The starting design is an antibody Fv set against AlpA, a putative DNA-binding transcriptional regulator from Actinomycetes.

Target sequence: MAAATKSRPRPGYANTDQAAAYLGVAKQTLANWRSTGRGPKFSRRGRVVRYRWADLDAWMAGEQR

Starting design: VH: QVQLVQSGSELKKPGASVKVSCKASEYTSKYYVINWVKQAPGQGFEWMGWIFTYIGTPTYAQGFTGRFVFSLDTSVSTAYLQISSLKAEDTATYYCANRKESYFQYWGQGTTVTVSS VL: DVVMTQTPPSLPVNPGEPASISCRSSQSLLGSDGITTLHWYLQKPGQSPQLLIYKVSNRASGVPDRFSGSGSGTDFTLKISWVEAEDVGVYFCSQFRLSRSTFGGGTKLEIK

The predicted pose of the binder on its target:
Amino acid sequence: MAAATKSRPRPGYANTDQAAAYLGVAKQTLANWRSTGRGPKFSRRGRVVRYRWADLDAWMAGEQR
Amino acid sequence: QVQLVQSGSELKKPGASVKVSCKASEYTSKYYVINWVKQAPGQGFEWMGWIFTYIGTPTYAQGFTGRFVFSLDTSVSTAYLQISSLKAEDTATYYCANRKESYFQYWGQGTTVTVSS
Amino acid sequence: DVVMTQTPPSLPVNPGEPASISCRSSQSLLGSDGITTLHWYLQKPGQSPQLLIYKVSNRASGVPDRFSGSGSGTDFTLKISWVEAEDVGVYFCSQFRLSRSTFGGGTKLEIK
């Protein structure tokens, strides 16, 4: 959500670039994970790949084990 | 090359607040992750957390979830660290740094906050 | 959080001699992507930190090839094949796992 100064509301979905930056991995890492059934949950709507921010957080929580 | 320019050092009394700015001089990517790092005098670094320039919700390290607030003003490419209810142990140099993937590629020059009576 | 243990805390070295700094993590730093997120920084006297080595062994731009990094899993080493006067400062390792970072305690490199 917005911080104390001007910032945009968090969108419901991240694109691949935003998800890669958020997780601290290369964009190609996310692409490879999608094709091999690994990594965070994603959705596909046509050609567009999207990640829910909550699913990125959940994936990181699962990786702690 | 990104330059991160921080606001000037500050002398504060206990109980006051301080707001440190960190301005990026150039955009070479639409996505910046700005981290904040504390270095107390003569000591090493404590990672305080980060804020993603396109997300309004920051992430805080354990120990920095109370009096510390990260924020953004994207219209002037500036990140902020605000510390409220300043204590003597807040005396430190505070750095901002951009994260590329997993590492801190460029660092600001640091802002020294001194909290004394 | 992942604990980073760095040795030695102080490293006096004669000019021209090699130096070696060890960094150990409490957990493996190997990610699911096959990338090990161990990095080294140098803070020269009176300066802000600068990136030295990223992802174990990759030299940052402008870093001389006498600096090298190695290691895997939980054990990592920064080596300087010969120390020069401008190398003095505090060397820090850091880790990045699951969008969180921690730093080693630092190694102060000094000229004898």

Numbering runs sequentially along each chain. Binder residues are marked HC (heavy chain) or LC (light chain), and unmarked residues are the target's. Every structure and binding outcome here is computed, not measured.

The heavy chain covers the helix carrying D17, Q18, A21 and Y22, along with nearby W53, and HC R99 hydrogen-bonds to the backbone of A21. The light chain reaches G24, T29 and W33 on one side and E63 and Q64 near the target's C-terminus.

The first trial swaps Y to A at HC position 32 and I to T at HC position 55. Against the starting design, predicted binding is stronger. HC Y32 had no stable contact, and the alanine just brushes A21. HC I55 lay against Y22 and W53, while the smaller, more polar threonine only grazes R10 and W53. The binder shifts and HC Y31 leaves Q18. Less bulk may let it settle better, though neither swap can be credited alone. Both carry forward into the running best.

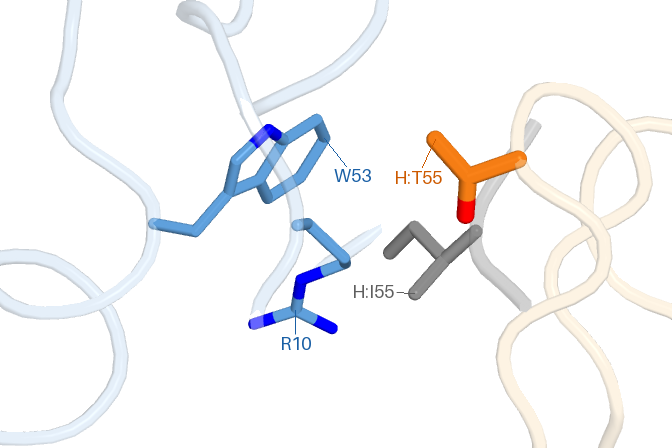
I to T at HC position 55 near R10 and W53, with the old binder overlaid on the new pose, the old side chain gray, the new one orange and target residues blue. Throughout, dashed lines are the polar contacts of just the one model drawn; only those that persist from model to model count as bonds in the text.

Next come W to I at HC position 50 and R to L at HC position 99. Our model estimates that the pair sharply diminishes binding. HC W50 rested on Y22, and HC R99 hydrogen-bonded to the backbones of A21 and Y22. The variant cannot be placed reliably, so its contacts are unknown, but leucine has no side-chain donor to replace those bonds.

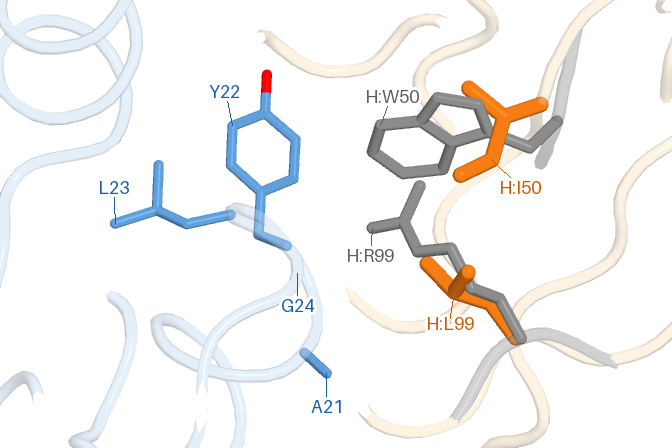
R to L at HC position 99 and W to I at HC position 50, overlaid on the earlier design's pose beside A21, Y22, L23 and G24.

Swapping R to Y at HC position 99 and S to I at LC position 32 brings a large predicted loss of affinity. Again there is no trustworthy pose. LC S32 had hydrogen-bonded to E63 and, through its backbone, to R38. The common thread with the previous trial is losing HC R99, whose positive charge probably suits the backbone carbonyls at the end of the helix.

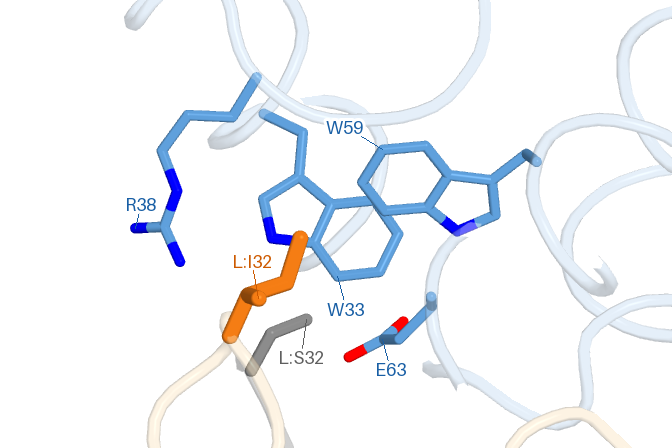
S to I at LC position 32, with W33, R38, W59 and E63.

As far as predicted binding goes, S to L at LC position 32 with L to Y at LC position 98 is about neutral. LC L32 trades the serine's hydrogen bonds for packing against W59 and E63, and LC Y98 touches E63 and Q64 as leucine did. The binder moves, and LC S99 loses its bond to the Y22 backbone. Tolerance of a greasy residue at LC 32 adds to the suspicion that HC R99 was the costly loss before. The running best stands.

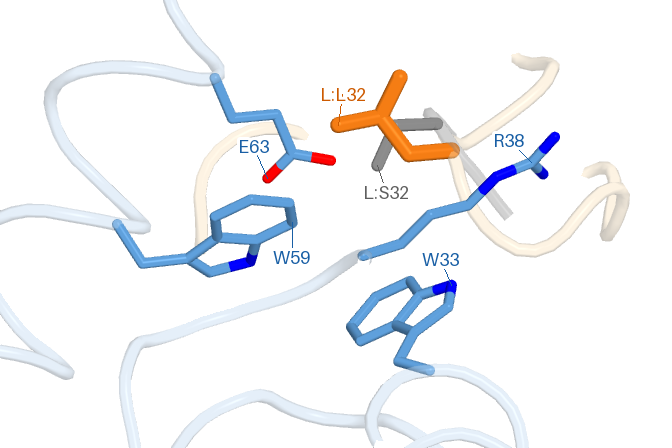
S to L at LC position 32, with W33, R38, W59 and E63.

The fifth trial swaps Y to F at HC position 54 and E to F at HC position 101. Compared with the running best, it is predicted to be weaker. HC F54 keeps Q18 and adds W53, HC F101 sits against A26 as glutamate did, and LC S99 gains a bond to the L23 backbone as the binder shifts. These contacts don't explain the decline.

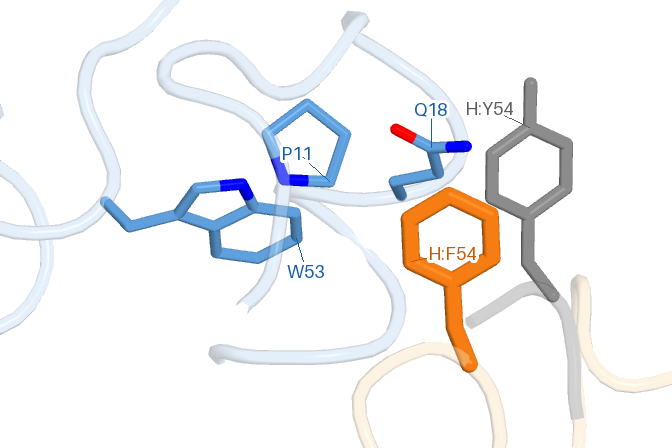
Y to F at HC position 54, with P11, Q18 and W53.

With W to F at HC position 50 and E to L at HC position 101, our model estimates little change in binding. HC F50 keeps Y22 and adds M60, suggesting that a smaller aromatic ring can do the job. HC L101 moves from A26 to V25. Other contacts reshuffle, with LC S32 bonding to W33 in place of R38 and E63. Neither swap is kept.

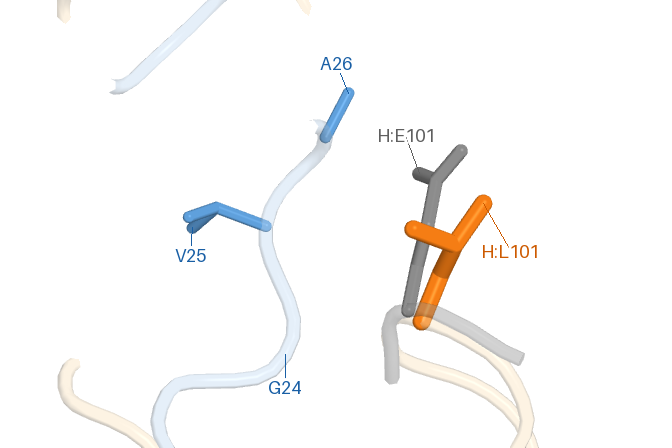
E to L at HC position 101, with G24, V25 and A26.

Swapping R to M at LC position 97 and R to P at LC position 100 gives a predicted affinity loss. LC 97 goes from grazing E63 to grazing R65, and LC 100 has no lasting contact either way. In the altered pose, HC Y31 and HC W50 gain interactions, but HC E101 leaves A26, LC F96 leaves G24 and LC S32 loses its E63 bond. Removing positive charge near E63, or constraining the loop with proline, could be responsible.

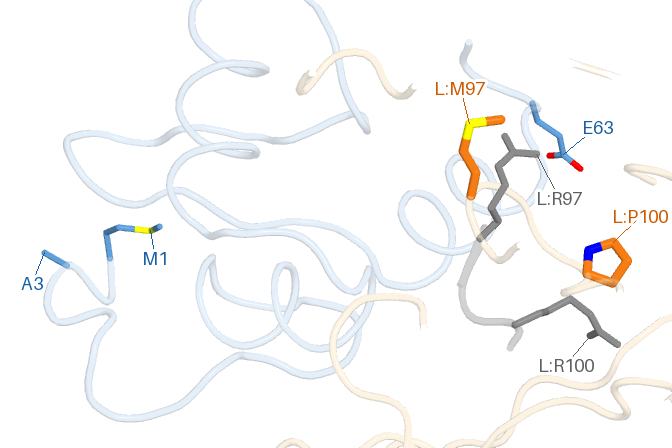
R to M at LC position 97 and R to P at LC position 100, with M1, A3 and E63.

For predicted binding, P to I at HC position 58 with L to Q at LC position 98 is roughly neutral. HC 58 stays clear of the target. LC Q98 keeps leucine's packing and adds hydrogen bonds to the E63 and Q64 backbones. The binder adjusts, however, and LC S32 and LC S99 lose their bonds to E63 and Y22, which may cancel the benefit. The running best is unchanged.

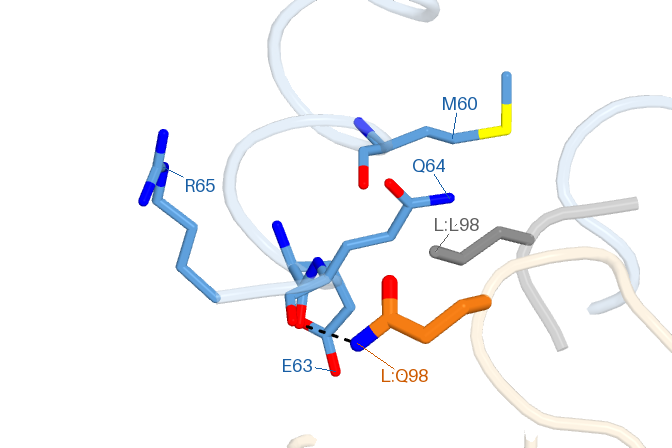
L to Q at LC position 98, with M60, E63, Q64 and R65.

The ninth trial revisits those sites with P to T at HC position 58 and L to G at LC position 98. Predicted binding is stronger than for the running best. HC T58 still makes no contact, while LC G98 replaces side-chain packing with a backbone hydrogen bond to Q64. The binder resettles with HC Y31 across D17, Q18 and A21, although HC F52 leaves Q18 and LC S99 loses its Y22 bond. Glycine may let the loop approach more closely, but the threonine could also contribute. Both are kept.

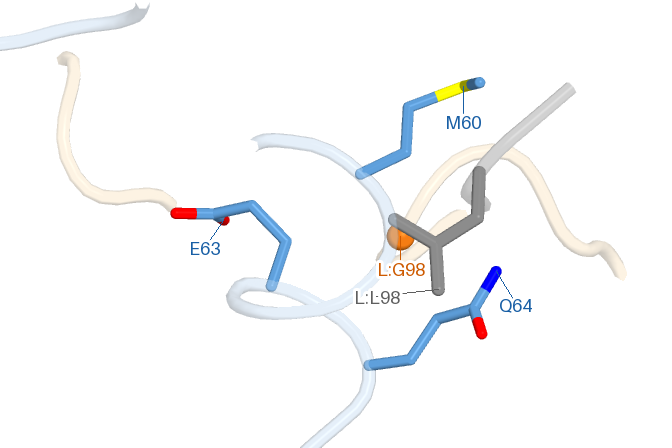
L to G at LC position 98, with M60, E63 and Q64.

Our model estimates that T to S at HC position 57 with F to R at LC position 96 leaves binding about the same. HC S57 stays against Y22 and adds a hydrogen bond to it. LC R96 exchanges contact with G24 for a bond to the L23 backbone. Losses elsewhere, including the bond from LC D33 to T29, may offset these gains. The pair is set aside.

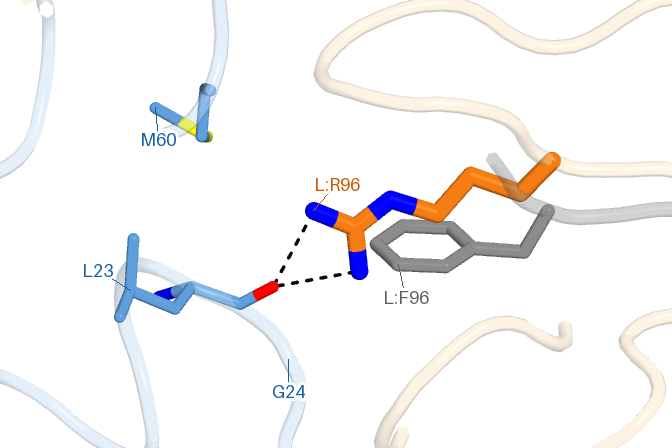
F to R at LC position 96, with L23, G24 and M60.

Swapping G to W at LC position 98 and S to N at LC position 99 leads to a predicted drop in affinity. LC W98 lies against E63 and Q64, and a bond to the E63 backbone replaces glycine's bond to Q64. LC N99 keeps serine's contact with M60 but switches its backbone partner from L23 to Y22. As the binder moves, HC T57 leaves Y22, LC R100 leaves Q64 and LC D33 loses its T29 bond. The added bulk may disturb the fit that glycine allowed.

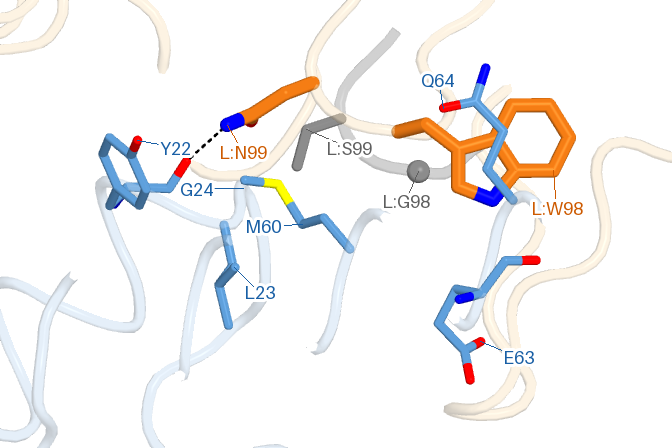
G to W at LC position 98 and S to N at LC position 99, with Y22, L23, G24, M60, E63 and Q64.

As far as predicted binding goes, K to D at HC position 30 with S to G at LC position 99 is beneficial. Neither residue at HC 30 engages the target. LC G99 gives up the bond to L23 and only skims M60, but in the new pose LC F96 reaches L23 and LC R97 bonds to the E63 backbone. A more flexible loop may position these neighbours better, and the charge reversal could help at a distance against this arginine-rich target. This becomes the running best.

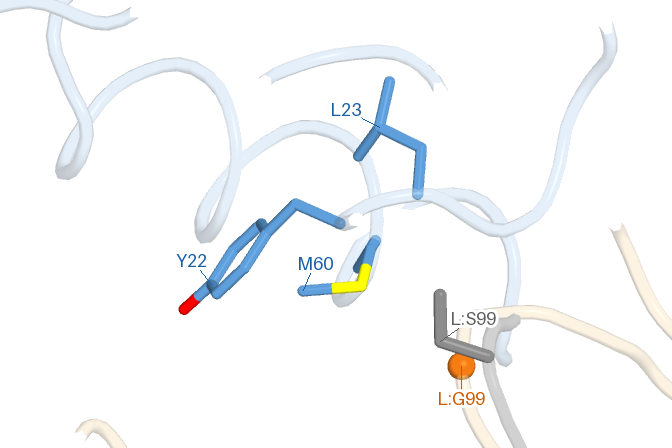
S to G at LC position 99, with Y22, L23 and M60.

Then come W to V at HC position 50 and T to D at HC position 55. Against the running best, the prediction is weaker binding. HC W50 touched Y22 and M60, and valine reaches neither. HC D55 only grazes R10 and W53, where threonine sat against W53. The binder shifts, bringing LC S32 onto W33 and W59 but pulling HC Y31 off D17, Q18 and A21. Losing the aromatic ring is a plausible cause, though a charge beside W53 may also hurt.

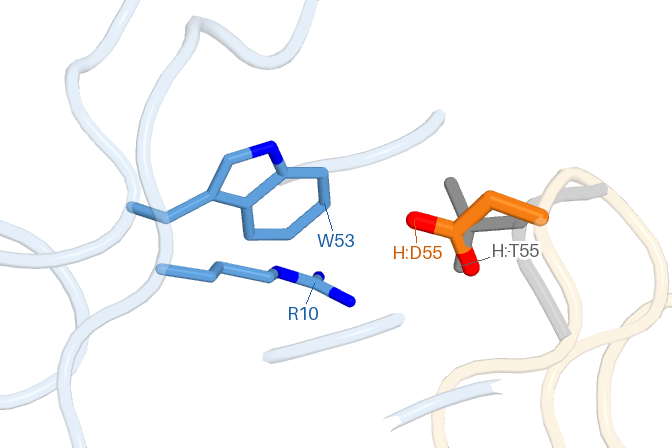
T to D at HC position 55 near R10 and W53, with the old binder overlaid on the new pose.

Our model estimates that W to P at HC position 50 with G to W at HC position 56 greatly diminishes binding. Proline loses Y22 and M60. HC W56 reaches S7 and R8, where glycine only brushed K6, but the binder moves and HC Y31 again loses its hold on the helix. Every non-aromatic residue tried at HC 50 has come with a predicted decline, though always alongside another swap.

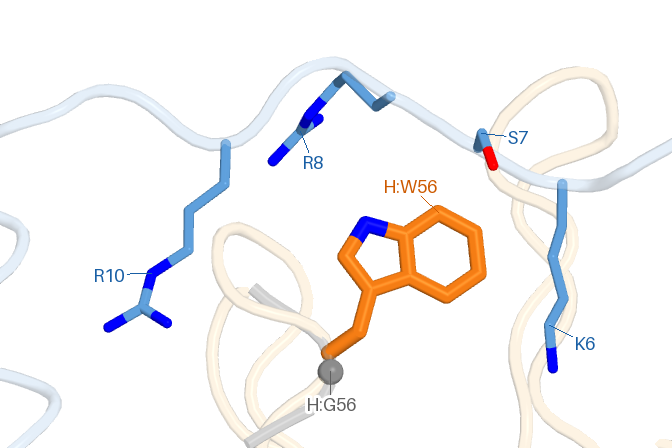
G to W at HC position 56, with K6, S7, R8 and R10.

Swapping D to Q at HC position 30 and F to L at HC position 52 gives a large predicted affinity loss. HC 30 remains out of contact. HC F52 spanned Q18, Y22 and W53, whereas leucine keeps only W53. HC Y31 also loses D17 and A21, and HC W50 loses M60. The flat ring probably supports this whole patch, although the lost negative charge may matter too.

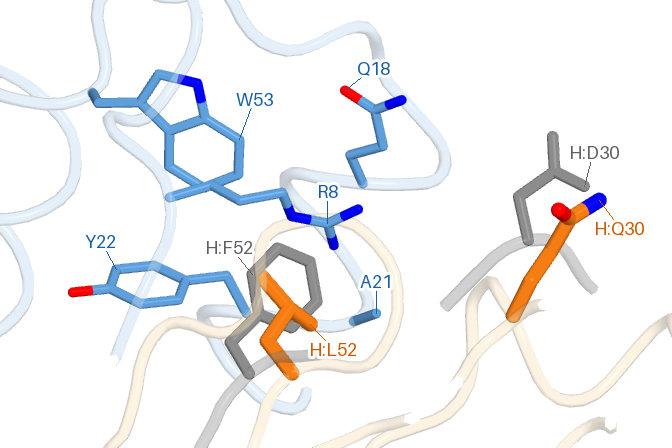
F to L at HC position 52 and D to Q at HC position 30, with R8, Q18, A21, Y22 and W53.

The best design overall comes from the twelfth trial, with a confidently modelled interface and predicted binding far stronger than at the start. It carries HC D30, A32, T55 and T58, plus LC G98 and G99.

Final design: VH: QVQLVQSGSELKKPGASVKVSCKASEYTSDYAVINWVKQAPGQGFEWMGWIFTYTGTTTYAQGFTGRFVFSLDTSVSTAYLQISSLKAEDTATYYCANRKESYFQYWGQGTTVTVSS VL: DVVMTQTPPSLPVNPGEPASISCRSSQSLLGSDGITTLHWYLQKPGQSPQLLIYKVSNRASGVPDRFSGSGSGTDFTLKISWVEAEDVGVYFCSQFRGGRSTFGGGTKLEIK

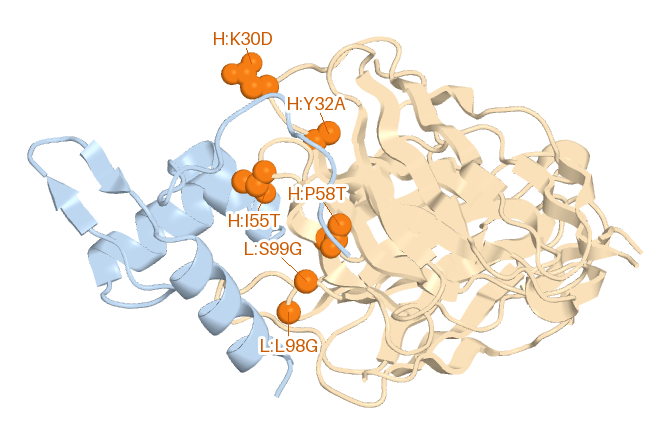
The whole final complex, with the target pale blue, the binder pale orange and side chains that differ from the start as orange spheres.

The predictions favor an aromatic cluster over the target's D17 to Y22 helix and its neighbours W53 and M60: HC Y31, tryptophan or perhaps phenylalanine at HC 50, and HC F52. They also favor HC R99 bonding to the A21 and Y22 backbones, and a modest, uncharged threonine at HC 55 beside W53.

On the light chain, they favor glycines at LC 98 and 99, flanked by LC R97 and LC R100, so that the loop meets the target's C-terminus largely through backbone hydrogen bonds. LC D33 holds T29 and W33, while LC 32 and LC 96 appear more forgiving.

Since every swap came in a pair, these preferences are inferences. They argue against removing the rings at HC 50 and 52, replacing HC R99, stripping the light-chain loop of its arginines or putting bulk back at LC 98 and 99. An extra hydrogen bond or contact alone is no assurance of better predicted binding.